The target is a bacterial bleomycin resistance protein.

Target sequence: MLSDTAIPTLPSRDLDETIEFYSQLGFQVHFDPAPLNPYVILRRGTIELHFFQLLEIVPAESYGGCYLRVSDVDTLFSEFSEQCLPILGIPRLGTIEGKPWGMREFYVVDPSGNLIRVGQPIS

Starting nanobody, numbered sequentially: DVQLQESGGGLVQAGGSLRLSCAASGSVSSFIIMGWWRQAPGKEREFVARISRHGNTTLADSVKGRFTISIDSAENTLALQMNRLKPEDTAVYYCFAIQNRRYWGQGTQVTVSS

Predicted complex (target, then binder):
Amino acid sequence: MLSDTAIPTLPSRDLDETIEFYSQLGFQVHFDPAPLNPYVILRRGTIELHFFQLLEIVPAESYGGCYLRVSDVDTLFSEFSEQCLPILGIPRLGTIEGKPWGMREFYVVDPSGNLIRVGQPIS
Amino acid sequence: DVQLQESGGGLVQAGGSLRLSCAASGSVSSFIIMGWWRQAPGKEREFVARISRHGNTTLADSVKGRFTISIDSAENTLALQMNRLKPEDTAVYYCFAIQNRRYWGQGTQVTVSS
Repeated sequence: MLSDTAIPTLPSRDLDETIEFYSQLGFQVHFDPAPLNPYVILRRGTIELHFFQLLEIVPAESYGGCYLRVSDVDTLFSEFSEQCLPILGIPRLGTIEGKPWGMREFYVVDPSGNLIRVGQPIS
Repeated sequence: DVQLQESGGGLVQAGGSLRLSCAASGSVSSFIIMGWWRQAPGKEREFVARISRHGNTTLADSVKGRFTISIDSAENTLALQMNRLKPEDTAVYYCFAIQNRRYWGQGTQVTVSS
């Protein structure tokens, strides 16, 4: 069964660094970067993220990001919290909380400065 | 399941050298990335070095010019050559490898005396 989806494609200052960071968060490498093809695809279950190399990124000034709508935000937050990510700076793991727009959310900032928000509708 | 075993740690005087090795239960060529982190007493774990299977290396700024990371395919090991060691390099050094997921070794102590 084929369905239409959108897949985030995000910049990475260092694809090997990106692989290491997201592997810590349970993502698996689906497409390995090569010297003449600096691109990586990472998957965690049905979540898929693409990364292209952009060496000149200043992480504190990055505008990259996406929103991951997930079926169980609390379980995912618990799993990410076990990885001892920093709570300040770049990279970091944000806190989980309910938002006025009806979502229970947390976020991750990756080493390239991409803001990955993760949320689930409040029932 | 991948198992990683570090060796080569120990006590060394400042200015000295050590070579750490990390043996893997599978072929080192099957890993996408291998590398080292370290944790000093009372501090958070910090990145030291990584090498991709295509040979790209990255070292932390604090160790550039002093440490070299390499893969020895004949010995099936990852190595970290540490030269001009300083007391602030004192830490437990952990090997890691990424295949489809990340694996850690148990760590080896490096102590640099002044």

The structures and effects on binding described here came from a prediction model, so take them as plausible estimates, not measurements.

The first mutant changed the nanobody's arginine 50 to lysine and asparagine 100 to tyrosine, and predicted affinity fell sharply. In CDR2, Arg50 had formed salt bridges with the target's Asp14 and Glu20 while lying against Asp16 and Glu17. Asn100, in CDR3, had only grazed the target. The mutant could not be placed reliably. Lysine keeps the charge but may not span this acidic cluster as arginine's broad guanidinium group does, though either change could have been responsible.

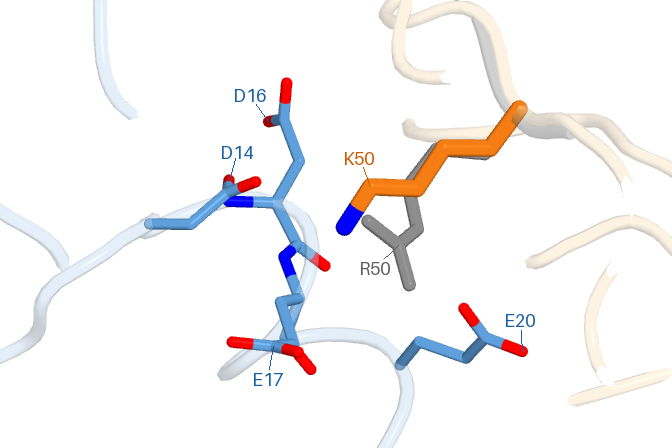
Arginine 50 (gray) to lysine (orange), overlaid on the parent's pose, with target Asp14, Asp16, Glu17 and Glu20 in blue. Each close-up shows one of several predicted models, with close polar atoms joined by dashes; the text follows the consensus of the predictions, so the two can differ.

Changing arginine 50 to glutamine alone caused a large decrease in predicted affinity. No convincing binding arrangement emerged. Glutamine can donate hydrogen bonds, but it is shorter and neutral, so it presumably could not replace the salt bridges.

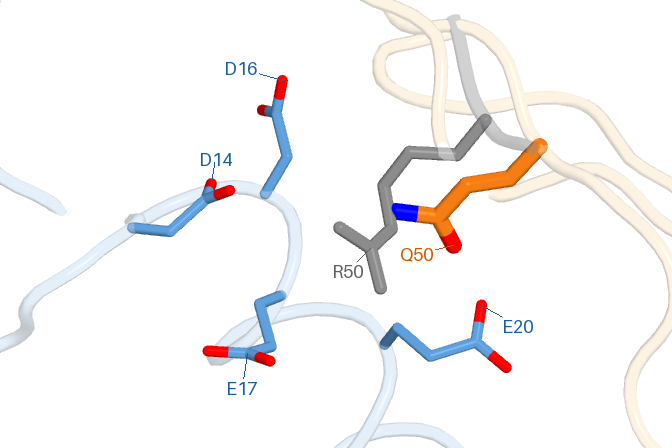
Arginine 50 to glutamine, beside target Asp14, Asp16, Glu17 and Glu20.

With arginine 53 to lysine and phenylalanine 96 to leucine, predicted affinity was essentially unchanged, and the parent sequence stayed. Lys53 in CDR2 preserved the salt bridge to target Asp32, and framework Leu96 still rested against target Glu20. Elsewhere, the binder gained a backbone hydrogen bond to target Val29 but lost contacts, including a hydrogen bond to target Gln24.

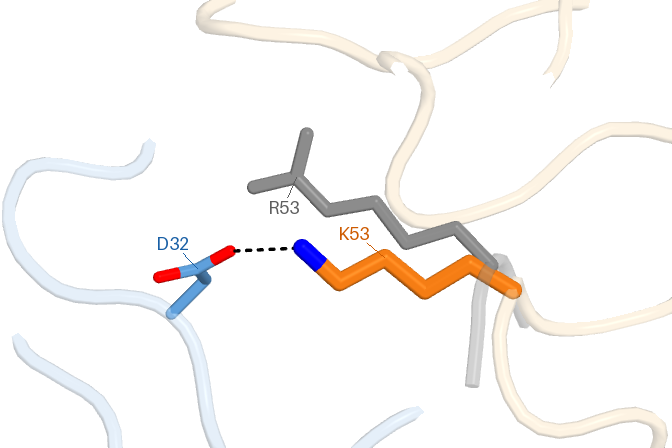
Arginine 53 to lysine, with target Asp32.

Phenylalanine 96 to glutamine plus arginine 101 to leucine left the modelled interface about as good as before, and neither was kept. Gln96 hydrogen bonded to target Glu20, but the binder's Trp37 lost its own bond to that residue, perhaps an even trade. In CDR3, Leu101 touched target Gln28, whereas the arginine had had no steady partner.

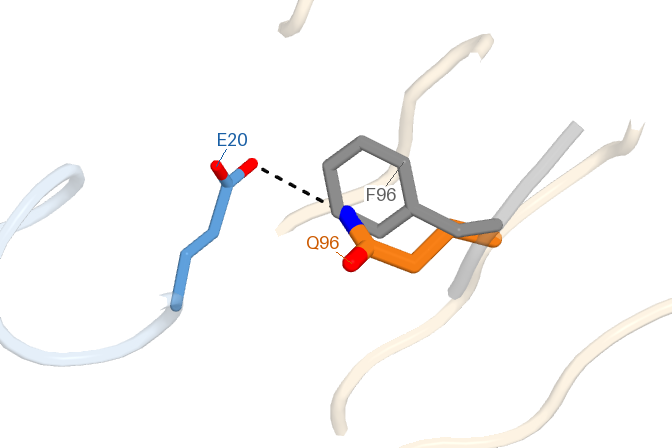
Phenylalanine 96 to glutamine, with target Glu20.

Changing phenylalanine 96 to lysine made no real difference to predicted affinity and was not retained. A salt bridge replaced the ring's packing against target Glu20, while binder Arg102 lost its hydrogen bond to target Gln24. A new ion pair may barely repay the cost of stripping water from its charges.

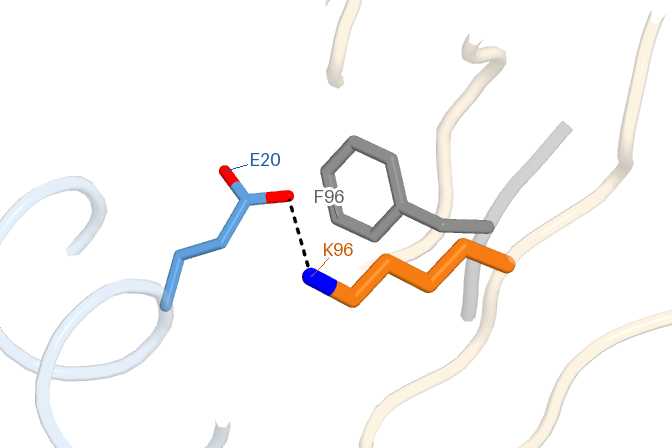
Phenylalanine 96 to lysine, with target Glu20.

Next came arginine 50 to isoleucine, and the modelled interface deteriorated badly. The nanobody had no dependable position on the target. A short hydrocarbon offers nothing to the carboxylates of target Asp14 and Glu20, which again suggested that the arginine's salt bridges mattered.

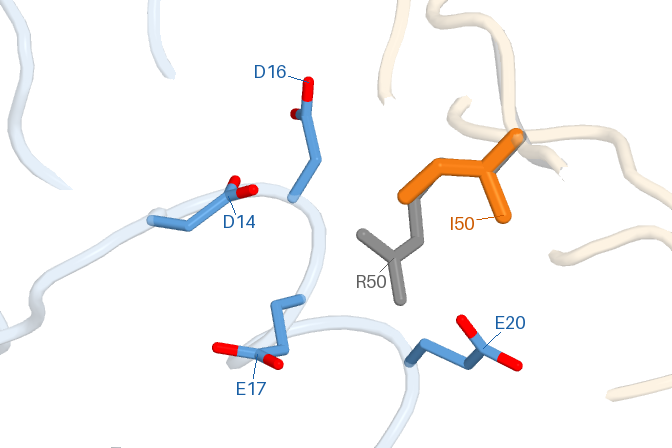
Arginine 50 to isoleucine on the parent's pose, near target Asp14, Asp16, Glu17 and Glu20.

Isoleucine 33 to leucine together with arginine 101 to glutamine increased predicted affinity, and this mutant became the parent sequence. Leu33 in CDR1 sat against target Asp16 and Ile19 as isoleucine had, while Gln101 picked up contact with target Gln28. Nearby, binder Asn100 formed a backbone hydrogen bond with target Val29, and binder Arg102 switched its hydrogen bond from target Gln24 to the backbone of Glu20. Framework Glu44 also reached target Cys84, although binder Ile98 lost touch with target Ser23. CDR3 may have settled more favorably, but neither change could be credited alone.

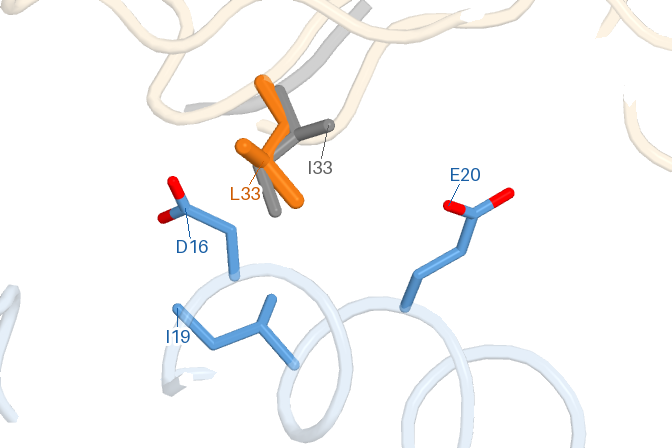
Isoleucine 33 to leucine, with target Asp16, Ile19 and Glu20.

On that background, phenylalanine 96 to tyrosine sent predicted affinity steeply down. The phenyl ring had lain against target Glu20, and the mutant gave no trustworthy complex. Since leucine, glutamine and lysine had been tolerated in the earlier parent, a hydroxyl on the end of a rigid ring may simply have lacked room.

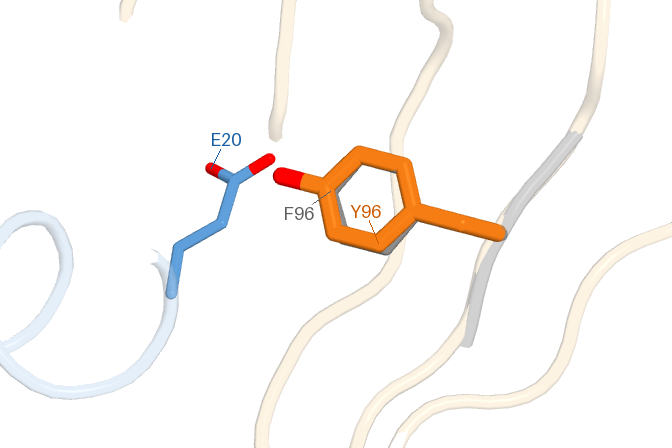
Phenylalanine 96 to tyrosine on the parent's pose, beside target Glu20.

Asparagine 100 to alanine left predicted affinity level, so the parent sequence remained. The hydrogen bond to target Val29 survived because it joined the two backbones, and the asparagine side chain apparently contributed little.

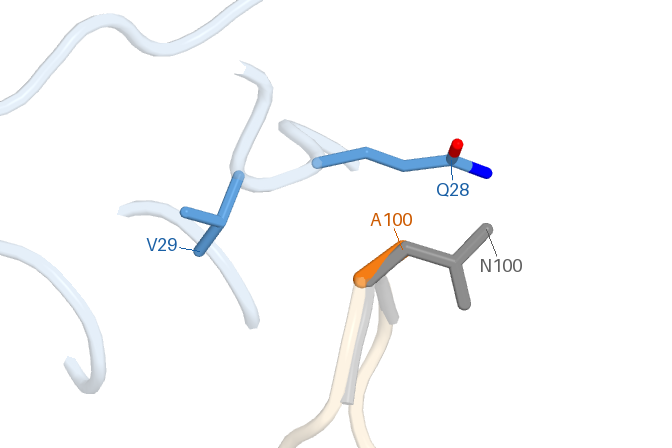
Asparagine 100 to alanine, with target Gln28 and Val29.

When arginine 53 to glutamine was paired with isoleucine 98 to aspartate, predicted affinity decreased greatly. Arg53 had paired with target Asp32, and Ile98 in CDR3 had covered Ile19 and Glu20 on a target helix. With no reliable structure to inspect, the lost salt bridge and a new negative charge beside Glu20 were both plausible causes.

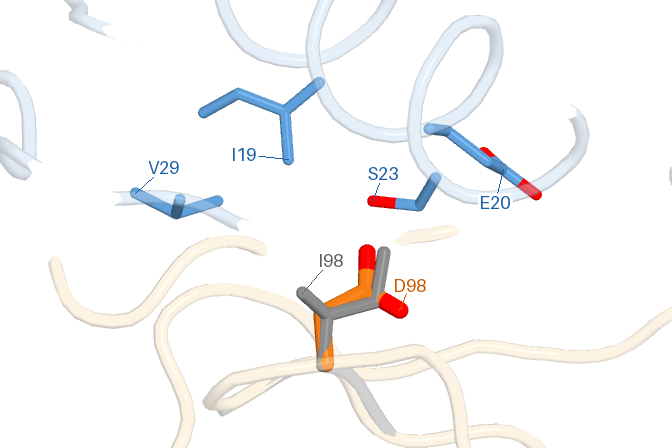
Isoleucine 98 to aspartate on the parent's pose, with target Ile19, Glu20, Ser23 and Val29.

Changing isoleucine 32 to leucine lowered predicted affinity. In CDR1, the isoleucine had touched both Val29 and Asp32 of the target, whereas leucine reached only Val29. These side chains are the same size, so the difference probably came down to shape.

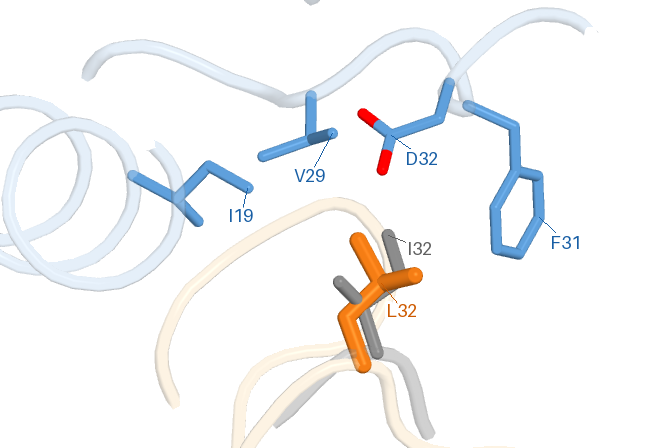
Isoleucine 32 to leucine, among target Ile19, Val29, Phe31 and Asp32.

Arginine 50 to histidine with isoleucine 98 to histidine made the modelled interface much worse, leaving the binding geometry unresolved. Histidine is short and mostly neutral, probably a poor substitute for arginine between target Asp14 and Glu20. It is also more polar than the isoleucine that had covered target Ile19.

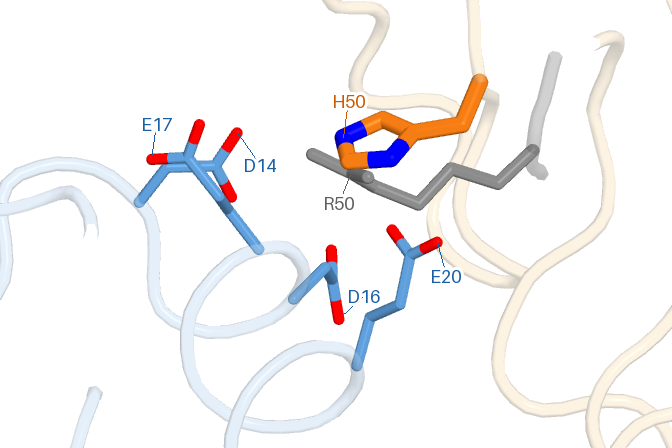
Arginine 50 to histidine, with target Asp14, Asp16, Glu17 and Glu20.

After serine 52 to tyrosine and arginine 53 to proline, both in CDR2, predicted affinity fell a long way. Ser52 had just brushed target Asp16, and Arg53 had supplied the salt bridge to target Asp32. No credible complex was found. Tyrosine may have crowded the surface, while proline removed the charge and could have distorted the loop.

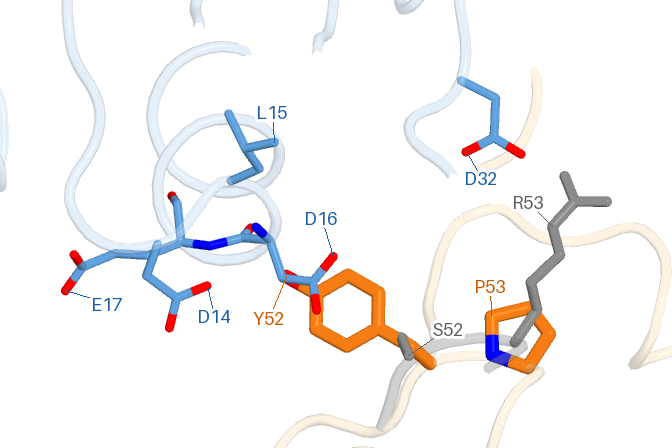
Serine 52 to tyrosine and arginine 53 to proline on the parent's pose, near target Asp14 through Glu17 and Asp32.

A mutant combining leucine 33 to asparagine and serine 52 to leucine showed a severe drop in predicted affinity. Its placement was uncertain, but asparagine would have put a polar amide where leucine had met target Ile19. Leu52 would have added hydrophobic bulk beside target Asp16.

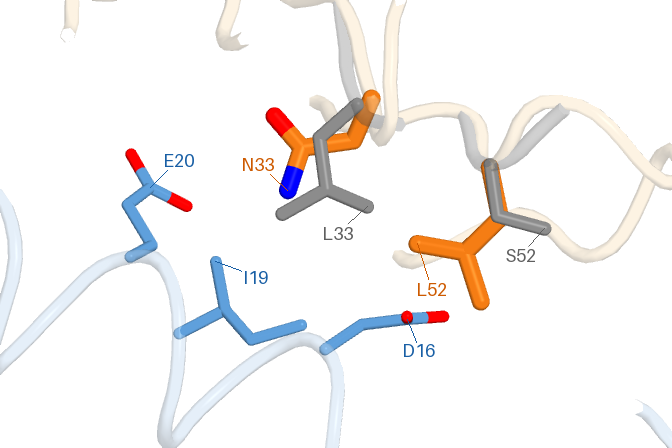
Leucine 33 to asparagine and serine 52 to leucine on the parent's pose, with target Asp16, Ile19 and Glu20.

With histidine 54 to tyrosine and asparagine 100 to alanine, the modelled interface improved, and both changes entered the parent sequence. His54 in CDR2 had hydrogen bonded to the backbone of target Pro33 and touched Pro35. Tyrosine gave up that bond and lay across target Ala34 and Pro35, a nonpolar stretch of loop suited to an aromatic ring. Ala100 kept the backbone bond to target Val29, while binder Arg102 lost its bond to target Glu20. Because the alanine alone had been neutral, the tyrosine probably supplied the gain.

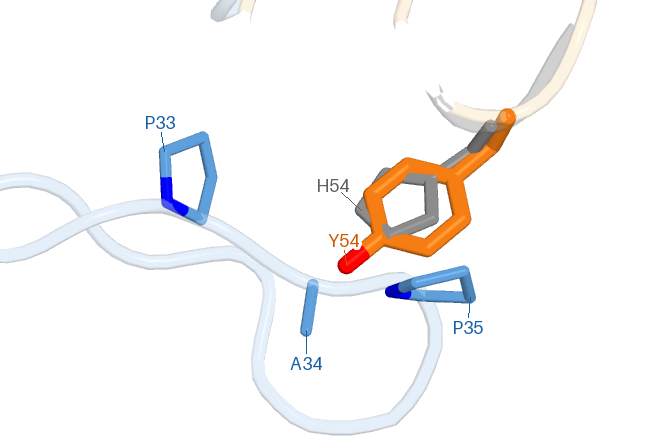
Histidine 54 to tyrosine, with target Pro33, Ala34 and Pro35.

Leucine 33 to tyrosine plus isoleucine 98 to phenylalanine decreased predicted affinity drastically, and the nanobody found no well-defined seat. Both original side chains had rested on the target helix at Ile19. Putting aromatic rings on both may have overfilled that space.

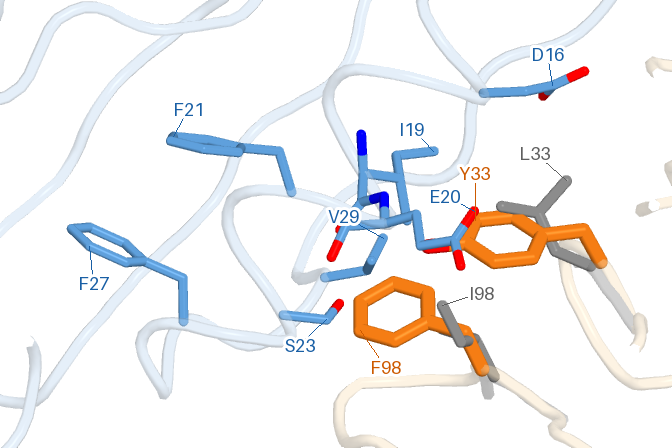
Leucine 33 to tyrosine and isoleucine 98 to phenylalanine on the parent's pose, with target residues including Asp16, Ile19, Glu20 and Ser23.

On changing tyrosine 54 to phenylalanine and arginine 102 to tyrosine, predicted affinity fell heavily. Yet Phe54 still covered target Ala34 and Pro35. In CDR3, where Arg102 had only leaned on target Gln24, Tyr102 hydrogen bonded to target Glu20 and Gln24 and touched Ser23. More contacts appeared elsewhere, so the contacts did not explain the result. Losing a positive charge near an acidic surface was one possibility.

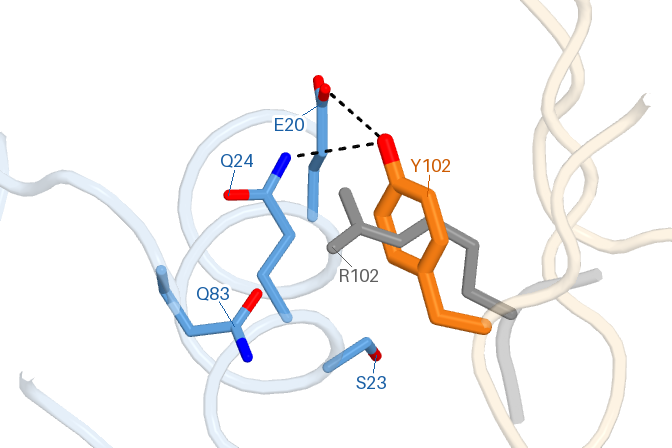
Arginine 102 to tyrosine, with target Glu20, Ser23, Gln24 and Gln83.

Isoleucine 32 to leucine, now with alanine 100 to isoleucine, made the modelled interface deteriorate. Leu32 touched target Ile19, Val29 and Pro33 but again lost Asp32. Ile100 kept the backbone bond to target Val29 and leaned on Gln28, with which binder Gln101 now made a hydrogen bond in place of packing. The decline resembled that for leucine alone, although Ile100 could have contributed.

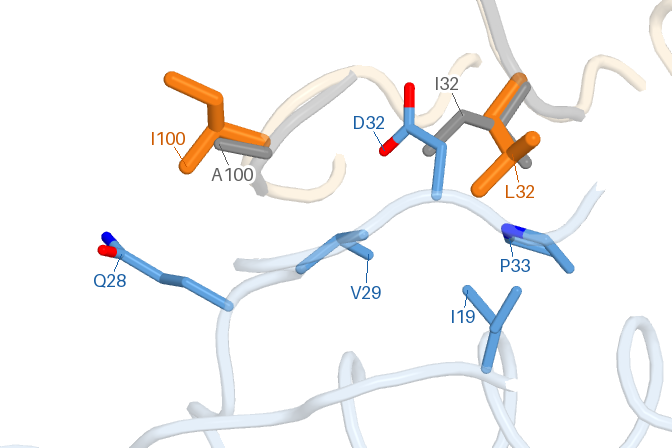
Isoleucine 32 to leucine and alanine 100 to isoleucine, with target Ile19, Gln28, Val29, Asp32 and Pro33.

Changing isoleucine 32 to tyrosine raised predicted affinity, and the change was kept. The tyrosine let go of target Val29 but retained Asp32, spread over Asp16, Ile19 and Pro33, and hydrogen bonded to Asp16. Binder Ile98 lost contact with target Glu20. A ring with a polar tip seemed well matched to this mixed nonpolar and acidic patch.

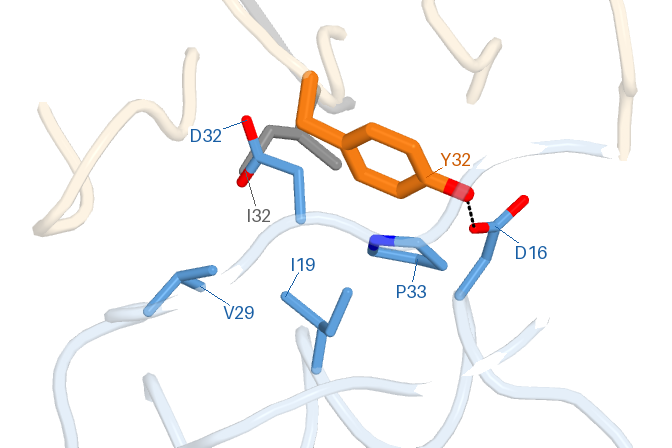
Isoleucine 32 to tyrosine, among target Asp16, Ile19, Val29, Asp32 and Pro33.

That mutant was the best overall, with a confidently modelled interface and predicted affinity far above the start. It carried isoleucine 32 to tyrosine, isoleucine 33 to leucine, histidine 54 to tyrosine, asparagine 100 to alanine and arginine 101 to glutamine.

Final sequence: DVQLQESGGGLVQAGGSLRLSCAASGSVSSFYLMGWWRQAPGKEREFVARISRYGNTTLADSVKGRFTISIDSAENTLALQMNRLKPEDTAVYYCFAIQAQRYWGQGTQVTVSS

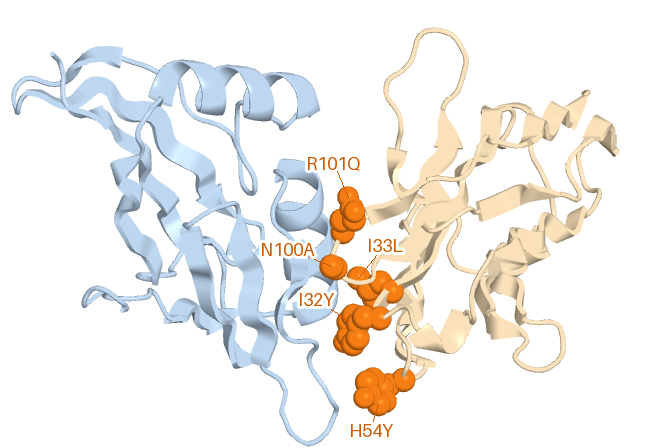
The final complex, with the target pale blue, the nanobody pale orange and the changed side chains as orange spheres.

Overall, the predictions favored a binder that met the target's acidic residues with positive charges and hydrogen bond donors. That meant arginine at 50 for target Asp14 and Glu20, arginine or possibly lysine at 53 for target Asp32, and tyrosine at 32 for target Asp16. Binder Trp37, never varied, also bonded to target Glu20. Around these, the predictions favored medium aliphatic side chains at 33 and 98 against target Ile19, and tyrosine at 54 over target Ala34 and Pro35. Alanine sufficed at 100, where the backbone bonded to target Val29, and glutamine fitted at 101 beside target Gln28.

The changes to avoid in the binder, by these predictions, were replacing Arg50 and placing leucine at 32 or tyrosine at the otherwise tolerant position 96. Polar or aromatic residues at 33 and 98, bulk at 52 and loss of charge at 53 or 102 also looked unfavorable, though those warnings rested on paired changes.